Designing a minibinder against an importin N-terminal domain-containing protein

The target was an importin N-terminal domain-containing protein from Euteleostomi.

Target sequence: MEGGKPSLALVYQAVQALYHDPDPAGKERASVWLGELQRSMYAWEISDQLLQLKQDVESCYFAAQTMKMKIQTSFYELPADTHMSLRDSLLAHIENLKDLSPIIVTQLALAIADLALQMASWKGCVHTH

Starting binder sequence: TSIYKEIKIELIPIFGESFGDEDEEEFEEDYEKKLEEMAEALIKIFSGSGDGGVDFNPEEIKEIRKVVRFLDEFFDEFEEEDFRDKFREHRKSK

The two are predicted to dock like this:
Amino acid sequence: MEGGKPSLALVYQAVQALYHDPDPAGKERASVWLGELQRSMYAWEISDQLLQLKQDVESCYFAAQTMKMKIQTSFYELPADTHMSLRDSLLAHIENLKDLSPIIVTQLALAIADLALQMASWKGCVHTH
Amino acid sequence: TSIYKEIKIELIPIFGESFGDEDEEEFEEDYEKKLEEMAEALIKIFSGSGDGGVDFNPEEIKEIRKVVRFLDEFFDEFEEEDFRDKFREHRKSK
Repeated sequence: MEGGKPSLALVYQAVQALYHDPDPAGKERASVWLGELQRSMYAWEISDQLLQLKQDVESCYFAAQTMKMKIQTSFYELPADTHMSLRDSLLAHIENLKDLSPIIVTQLALAIADLALQMASWKGCVHTH
Repeated sequence: TSIYKEIKIELIPIFGESFGDEDEEEFEEDYEKKLEEMAEALIKIFSGSGDGGVDFNPEEIKEIRKVVRFLDEFFDEFEEEDFRDKFREHRKSK
């Protein structure tokens, strides 16, 4: 992600364009930009902030999906001393968001499962390496 | 753990074998309830993993990975079909 961490306002604008831009080219540009965000190191903090703010269903679903994907593909980006706090944050988000949508909660529960699997594998890897 | 076995029992009616053993007209309400039960079971099992909870042995990791992969495949299908629109129709969000 060039230029450093994007503002939450830019992220909200991109999510709004992804779902609501009447121009398919606008949706595609938002999708590409959000994909770059998801692959960046900034995705962890931004996703956590979106889930905490609970502004709307679309941004919360995007954040939950992003968190699950980052845990699955980019776990190495997390410092080891943040694994437990991330788990605790995801649990808090589930409690905060359970009135919004069962699909968002399910995504977060899957993210917690993925995190537990990565943490278990990380412990084995660190021990053997 | 016994909770892990509960997850497998609840996932089979949703994703595993045929759903034809149950009344299809109850599928929508049972489906949403099963998702909630699945999420609760996953939270119970995984909330204590690592330093603060139950450690998973390699066989548990292997079985849990199968469950997570199955669920990921299920949600991949939703993403291809405009997941937001399906979500709203399924919820009857009006």

All structures and effects on binding described here came from computation, not from experimental measurement.

1. The first design changed binder arginine 65 to isoleucine, glutamate 79 to glutamine and arginine 84 to glutamine. It scored far below the starting sequence, which remained the parent. These residues of the binder's fourth helix had made polar links to the target: Arg65 hydrogen-bonded to Ser121 while resting on Leu117, Glu79 hydrogen-bonded to Gln65, and Arg84 formed a salt bridge with Glu58. Removing their charges may have weakened that anchoring, but the variant could not be placed reliably.

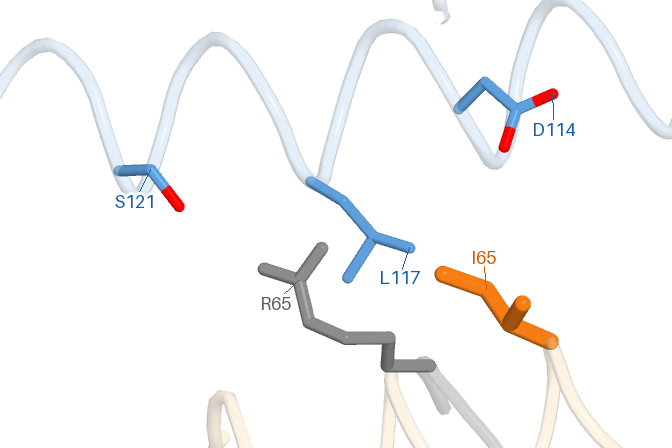
Arginine 65 to isoleucine, overlaid on the parent's pose near target Asp114, Leu117 and Ser121, with the old side chain gray, the new one orange and the target blue. Only one of the repeated predictions is pictured each time, with dashes for its possible hydrogen bonds; the text follows the consensus of the predictions, so the two can differ.

2. Changing leucine 35 to lysine, leucine 42 to isoleucine and glutamate 79 to arginine gave a design that was inferior by the score. In the parent's third helix, Leu35 grazed the target's Thr106 and Leu42 lay against its Ala109. The variant's binding mode was uncertain, so the added charge, the altered branching and the charge reversal opposite target Gln65 were all possible causes.

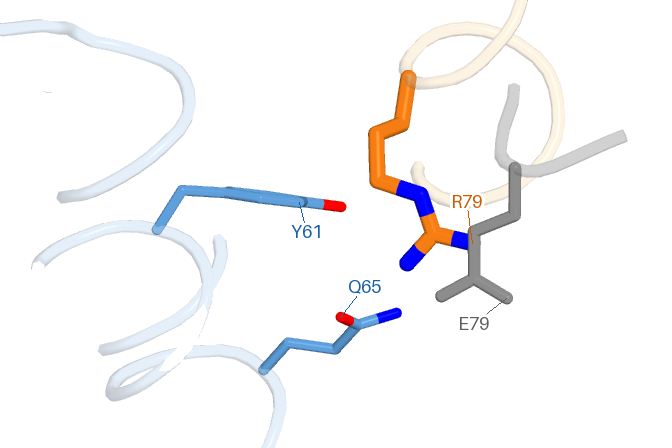
Glutamate 79 to arginine, overlaid on the parent's pose near target Tyr61 and Gln65.

3. With phenylalanine 46 changed to alanine, glycine 50 to isoleucine and phenylalanine 87 to lysine, the design was expected to be a much weaker binder. Phe46 had covered target Ile112, Ala113 and Ala116, and Phe87 had met target Val57, Ser101 and Ile103, whereas Gly50 had no consistent partner. No dependable complex emerged, plausibly because both rings had been taken from largely nonpolar patches.

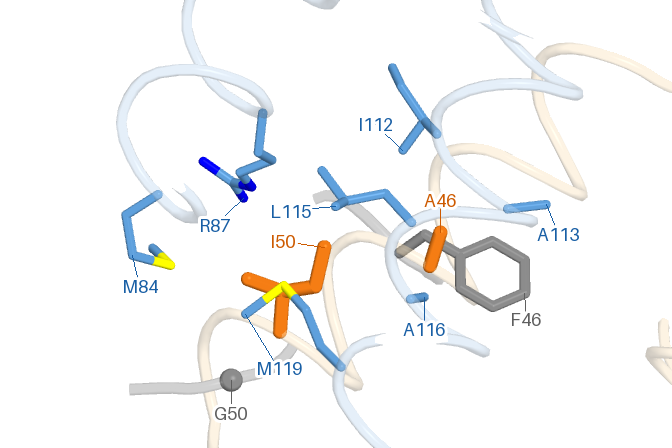
Phenylalanine 46 to alanine and glycine 50 to isoleucine, with target Met84, Arg87, Ile112, Ala113 and Ala116.

4. Glutamate 36 to aspartate, phenylalanine 75 to valine and glutamate 79 to phenylalanine together scored above the parent sequence, and all were carried forward. Position 36 still only brushed target Pro102. Val75 kept the contacts with target Thr106 and Leu110 but relinquished Ile103, which Phe79 now reached in place of the old hydrogen bond to Gln65. Moving the ring one helical turn along may have improved the fit. Elsewhere, binder Leu35 settled against target Thr106, with a backbone hydrogen bond, and binder Phe87 met target Tyr19.

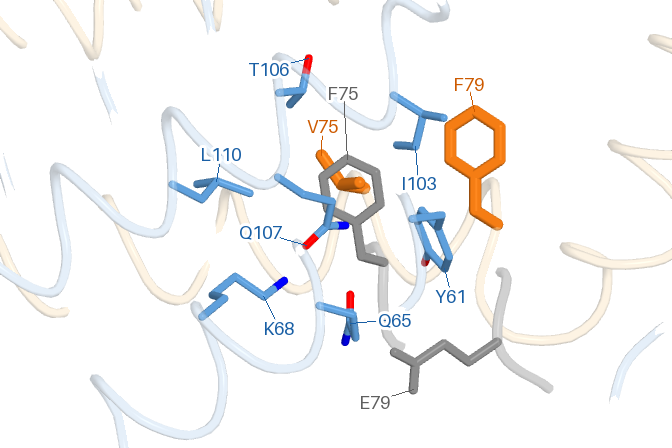
Phenylalanine 75 to valine and glutamate 79 to phenylalanine, with target Tyr61, Gln65, Ile103, Thr106 and Leu110.

5. The calculation strongly disfavored changing phenylalanine 46 to alanine, phenylalanine 78 to valine and phenylalanine 83 to leucine. Ala46 retained target Ile112 but could not reach Ala113 or Ala116, and Leu83 kept target Tyr61 but lost Tyr19. Position 78 made no lasting contact in either form. The binder shifted, and its Ser47 left target Leu91. The smaller side chains at 46 and 83 probably left nonpolar surface uncovered.

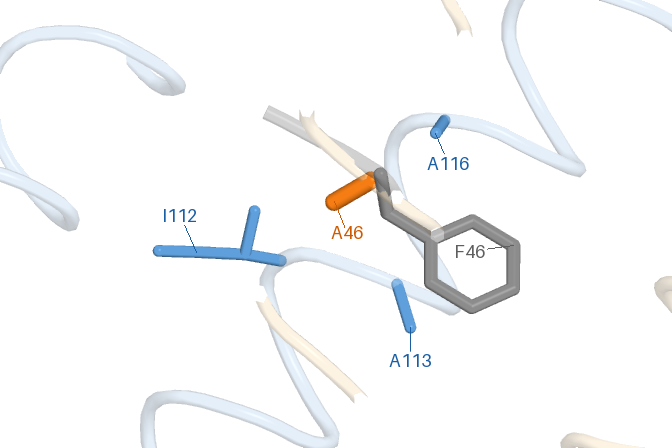
Phenylalanine 46 to alanine, with target Ile112, Ala113 and Ala116.

6. Changing glycine 50 to isoleucine, valine 68 to leucine and aspartate 82 to tyrosine made the design more likely to bind, by the model, and it became the parent sequence. Where Gly50 had only skimmed target Arg87, Ile50 lay against Met84, Ala116 and Met119, a hydrophobic patch suited to a branched hydrocarbon. Leu68 added target Asp114 to its neighbors Ala113 and Leu117, and Tyr82 came lightly against target Val57. Binder Asp51 gained a salt bridge to target Arg87, and binder Met38 and Leu71 met target Thr106 and Leu110, respectively, although binder Phe87 lost Tyr19. Wider nonpolar coverage was a likely explanation. Isoleucine 50 had also appeared in design 3, suggesting that the setback there came from the accompanying changes.

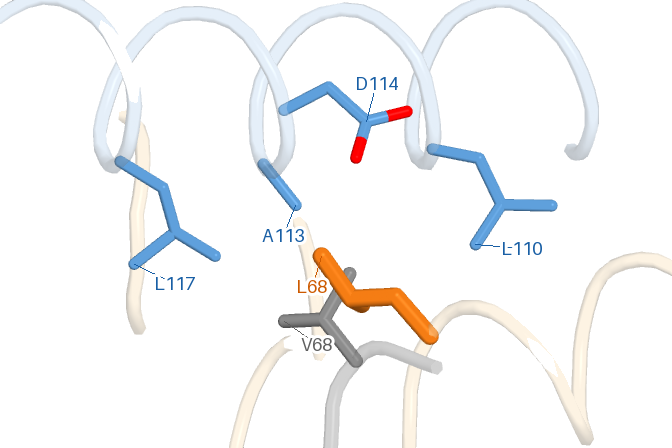
Valine 68 to leucine, with target Leu110, Ala113, Asp114 and Leu117.

7. A design changing leucine 42 to methionine, isoleucine 50 to tyrosine and aspartate 72 to tyrosine was far inferior by the score. Leu42 had rested on target Ala109 and Leu110. Asp72, although near the like-charged target Asp114, had formed a salt bridge with target Lys68 and a hydrogen bond with Gln72. Tyrosine could not supply that charge and may have been too bulky at 50, but the modelled complex was too uncertain to tell.

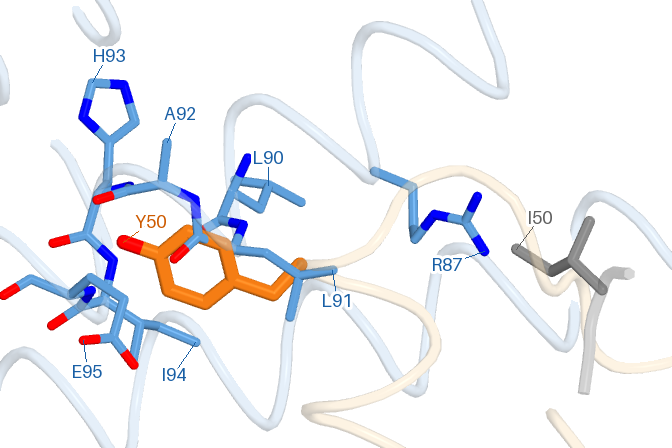
Isoleucine 50 to tyrosine, overlaid on the parent's pose with target Arg87, Leu90, Leu91 and Ile94.

8. After the changes phenylalanine 46 to leucine, arginine 65 to glutamate and leucine 71 to phenylalanine, the design scored below its parent. Leu46 held target Ala113 but not Ala116. Glu65 lay against target Leu117, which the arginine had by now only grazed, and Phe71 met target Leu110 as the leucine had. Binder Ser47 and Phe56 lost target Leu91 and Ala120, respectively. Shorter reach at 46 and a carboxylate beside a leucine could each have contributed.

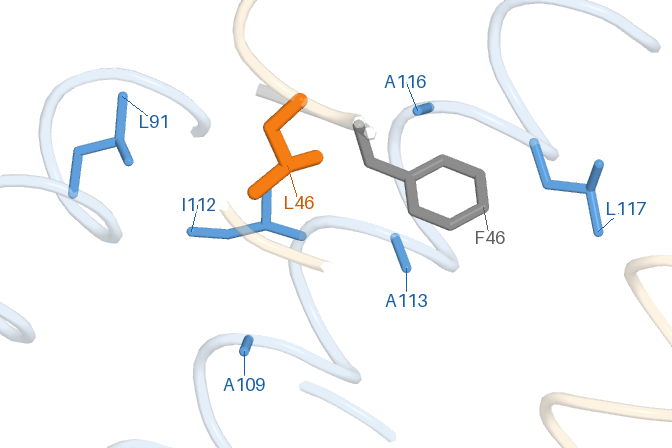
Phenylalanine 46 to leucine, with target Ala109, Ile112, Ala113 and Ala116.

9. Phenylalanine 46 to serine, isoleucine 50 to valine and aspartate 72 to threonine left the design much less likely to bind, by the model. Its position on the target was unresolved. The changes shrank the side chains that had shared target Ala116 and removed the charge paired with target Lys68, so both hydrophobic and electrostatic attraction may have suffered.

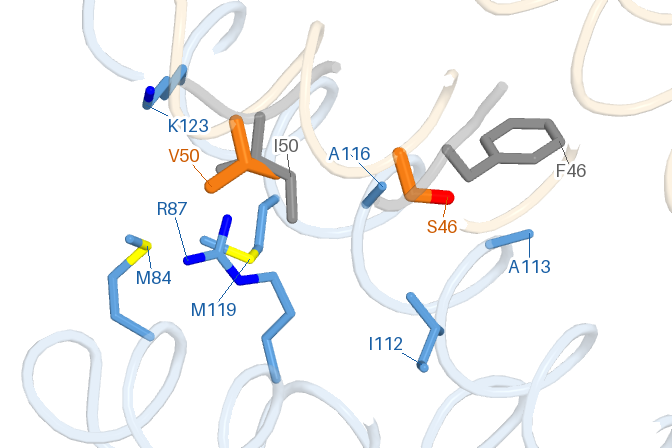
Isoleucine 50 to valine and phenylalanine 46 to serine, with target Met84, Ala113, Ala116 and Met119.

10. The design with glutamate 32 changed to alanine, leucine 42 to lysine and phenylalanine 46 to leucine was heavily disfavored by the calculation. Glu32 had no regular partner in the parent, whereas Leu42 and Phe46 covered target Ala109, Leu110, Ala113 and Ala116. This stretch of helix offered nothing to balance a lysine's charge, a possible reason why no convincing complex was obtained.

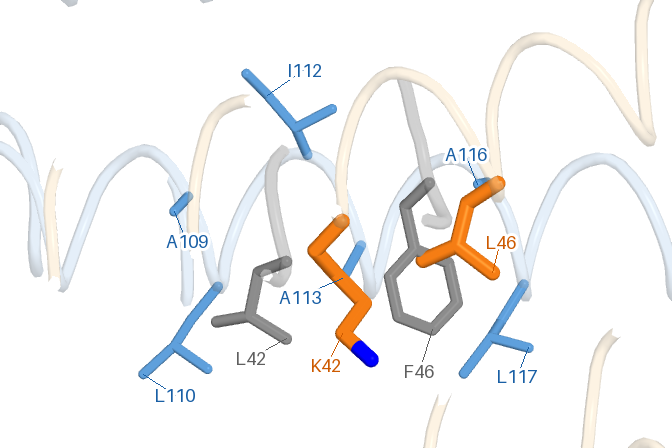
Phenylalanine 46 to leucine and leucine 42 to lysine, with target Ala109, Leu110, Ala113 and Ala116.

11. Changing leucine 42 to phenylalanine, leucine 71 to arginine and phenylalanine 79 to leucine produced a score far below the parent's. Both binder leucines had touched target Leu110, and Phe79 had sat among target Tyr19, Tyr61 and Ile103. The new contacts could not be established. Crowding at 42, a charge against Leu110 and the loss of a ring beside the tyrosines were all plausible costs.

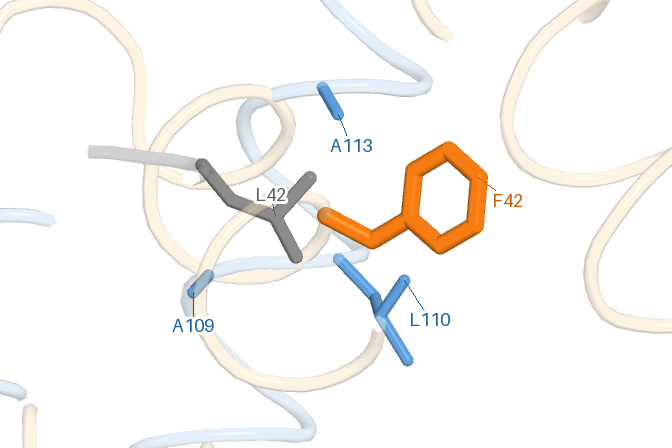
Leucine 42 to phenylalanine, overlaid on the parent's pose near target Ala109, Leu110 and Ala113.

12. With phenylalanine 46 changed to valine, aspartate 72 to glutamine and phenylalanine 79 to glutamate, the design was expected to be a weaker binder. Val46 touched target Ile112 and Ala113 but missed Ala116. Binder Gln72 hydrogen-bonded to target Lys68 and Gln107, giving up the salt bridge, and Glu79 stayed by target Tyr61 and Ile103 but lost Tyr19. Binder Ile43 left target Ala109, and binder Ser47 left Arg87 and Leu91. New contacts with target Val105 and Tyr61 apparently did not compensate.

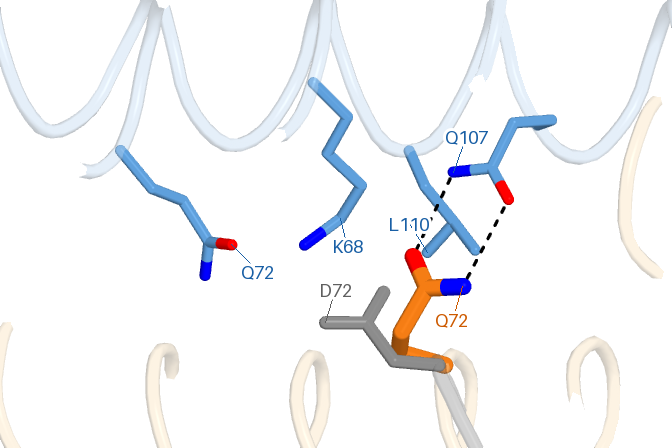
Aspartate 72 to glutamine, with target Lys68, Gln72, Gln107 and Leu110.

13. The combination of leucine 42 to serine, phenylalanine 46 to tyrosine and aspartate 72 to glutamate was markedly inferior by the score, and gave no trustworthy binding mode. It introduced hydroxyl groups where the parent had met the target's nonpolar Ala109, Leu110, Ala113 and Ala116, and burying these may have been costly. Glutamate preserved the charge that had paired with target Lys68, though on a longer side chain.

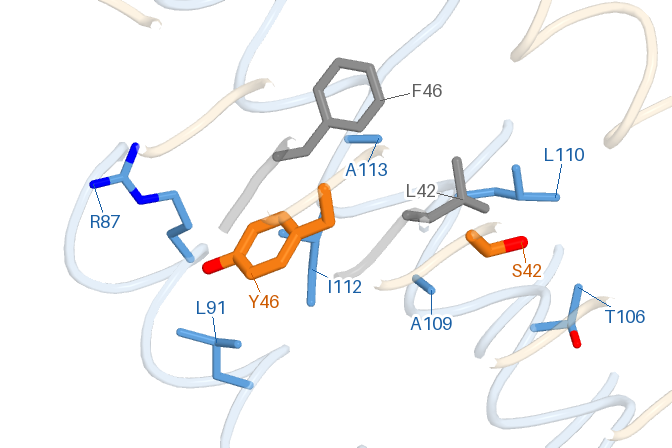
Phenylalanine 46 to tyrosine and leucine 42 to serine, with target Ala109, Leu110, Ile112 and Ala113.

14. Glycine 20 to alanine, serine 47 to leucine and phenylalanine 78 to valine were together favored by the calculation, and passed into the parent sequence. Leu47 lay against target Leu91 and Arg87, replacing a backbone hydrogen bond to that arginine with side-chain contact, and probably buried more nonpolar surface. Val78 kept target Ile103, suggesting that this change had not been the main problem in design 5. Ala20, in the second helix, stayed clear of the target, so contacts could not explain any effect it had. Binder Leu35, Met38 and Ile50 gained target Pro102, Leu110 and Leu115, respectively, while target Asp114 no longer lay close to binder Leu68 or the like-charged Asp72.

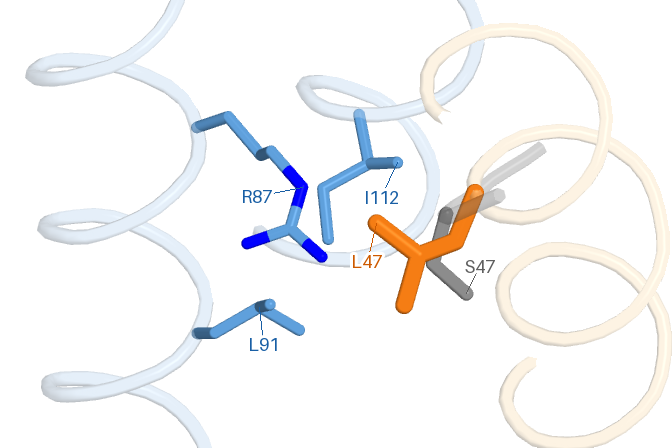
Serine 47 to leucine, with target Arg87, Leu91 and Ile112.

15. Changing phenylalanine 46 to leucine, isoleucine 50 to valine and aspartate 72 to glutamine gave a design expected to bind far more weakly. Leu46 kept only target Ala113. Val50 merely grazed target Arg87, abandoning Met84, Leu115, Ala116 and Met119. Binder Gln72 again traded the salt bridge for hydrogen bonds to target Lys68 and Gln107. It also touched target Leu110, and binder Phe83 met Glu58, but these gains seemed too small to offset the exposed hydrophobic patch.

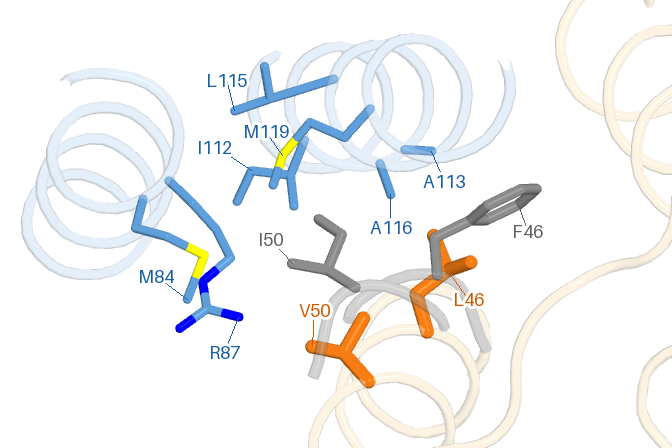
Isoleucine 50 to valine and phenylalanine 46 to leucine, with target Met84, Arg87, Ala113, Ala116 and Met119.

16. The design changing methionine 38 to glutamate, alanine 39 to valine and arginine 65 to tyrosine scored far below the parent sequence. Met38 and Ala39 had flanked target Thr106, with Met38 also reaching Leu110, while Arg65 only brushed target Leu117 and Ser121. A charge near Leu110 or extra bulk against Thr106 may have disturbed the fit, although the model found no reliable arrangement to confirm this.

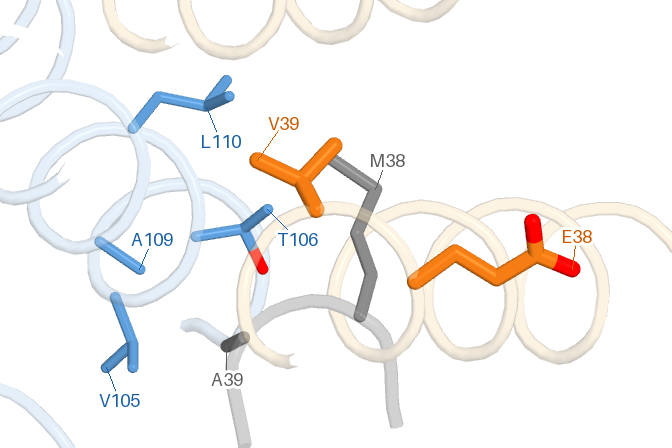
Methionine 38 to glutamate and alanine 39 to valine, overlaid on the parent's pose near target Val105, Thr106, Ala109 and Leu110.

Design 14 was the best overall. It carried the changes from designs 4, 6 and 14, scored far above the starting sequence and had a confidently predicted interface.

Final sequence: TSIYKEIKIELIPIFGESFADEDEEEFEEDYEKKLDEMAEALIKIFLGSIDGGVDFNPEEIKEIRKVLRFLDEFVDEVFEEYFRDKFREHRKSK

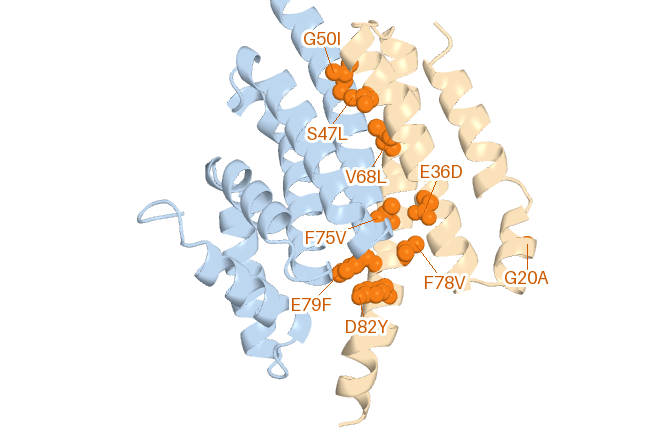
The whole final complex, with the target pale blue, the binder pale orange and the side chains that differ from the start as orange spheres.

The predictions favored broad hydrophobic coverage by the binder's third and fourth helices, although changes were always made in groups and no single one could be credited alone. On the third helix, this meant Leu35, Met38 and a small Ala39 around target Thr106, Leu42 against Ala109 and Leu110, and the Phe46 ring across Ile112, Ala113 and Ala116. Beyond them, Leu47 covered target Leu91 and Ile50 reached Met84, Leu115 and Met119. On the fourth helix, the favored side chains were aliphatic Ile61, Ile64, Leu68, Leu71 and Val75 along target Leu117, Ala113 and Leu110, followed by Val78 and the aromatic Phe79, Tyr82 and Phe83 around target Ile103, Val57, Tyr61 and Tyr19. Acidic Asp51, Asp55 and Asp72 paired with target Arg87, Lys123 and Lys68, respectively.

The calculation disfavored every design that replaced Leu42, Phe46, Arg65 or Asp72, even conservatively, and every one that replaced Ile50 or Phe79 once they were in place. For Arg65, the slight contacts offered little explanation. Overall, the predictions argued against shrinking the side chains over target Ala116, putting charged or polar groups against target Ala109 and Leu110, and removing the negative charge beside target Lys68.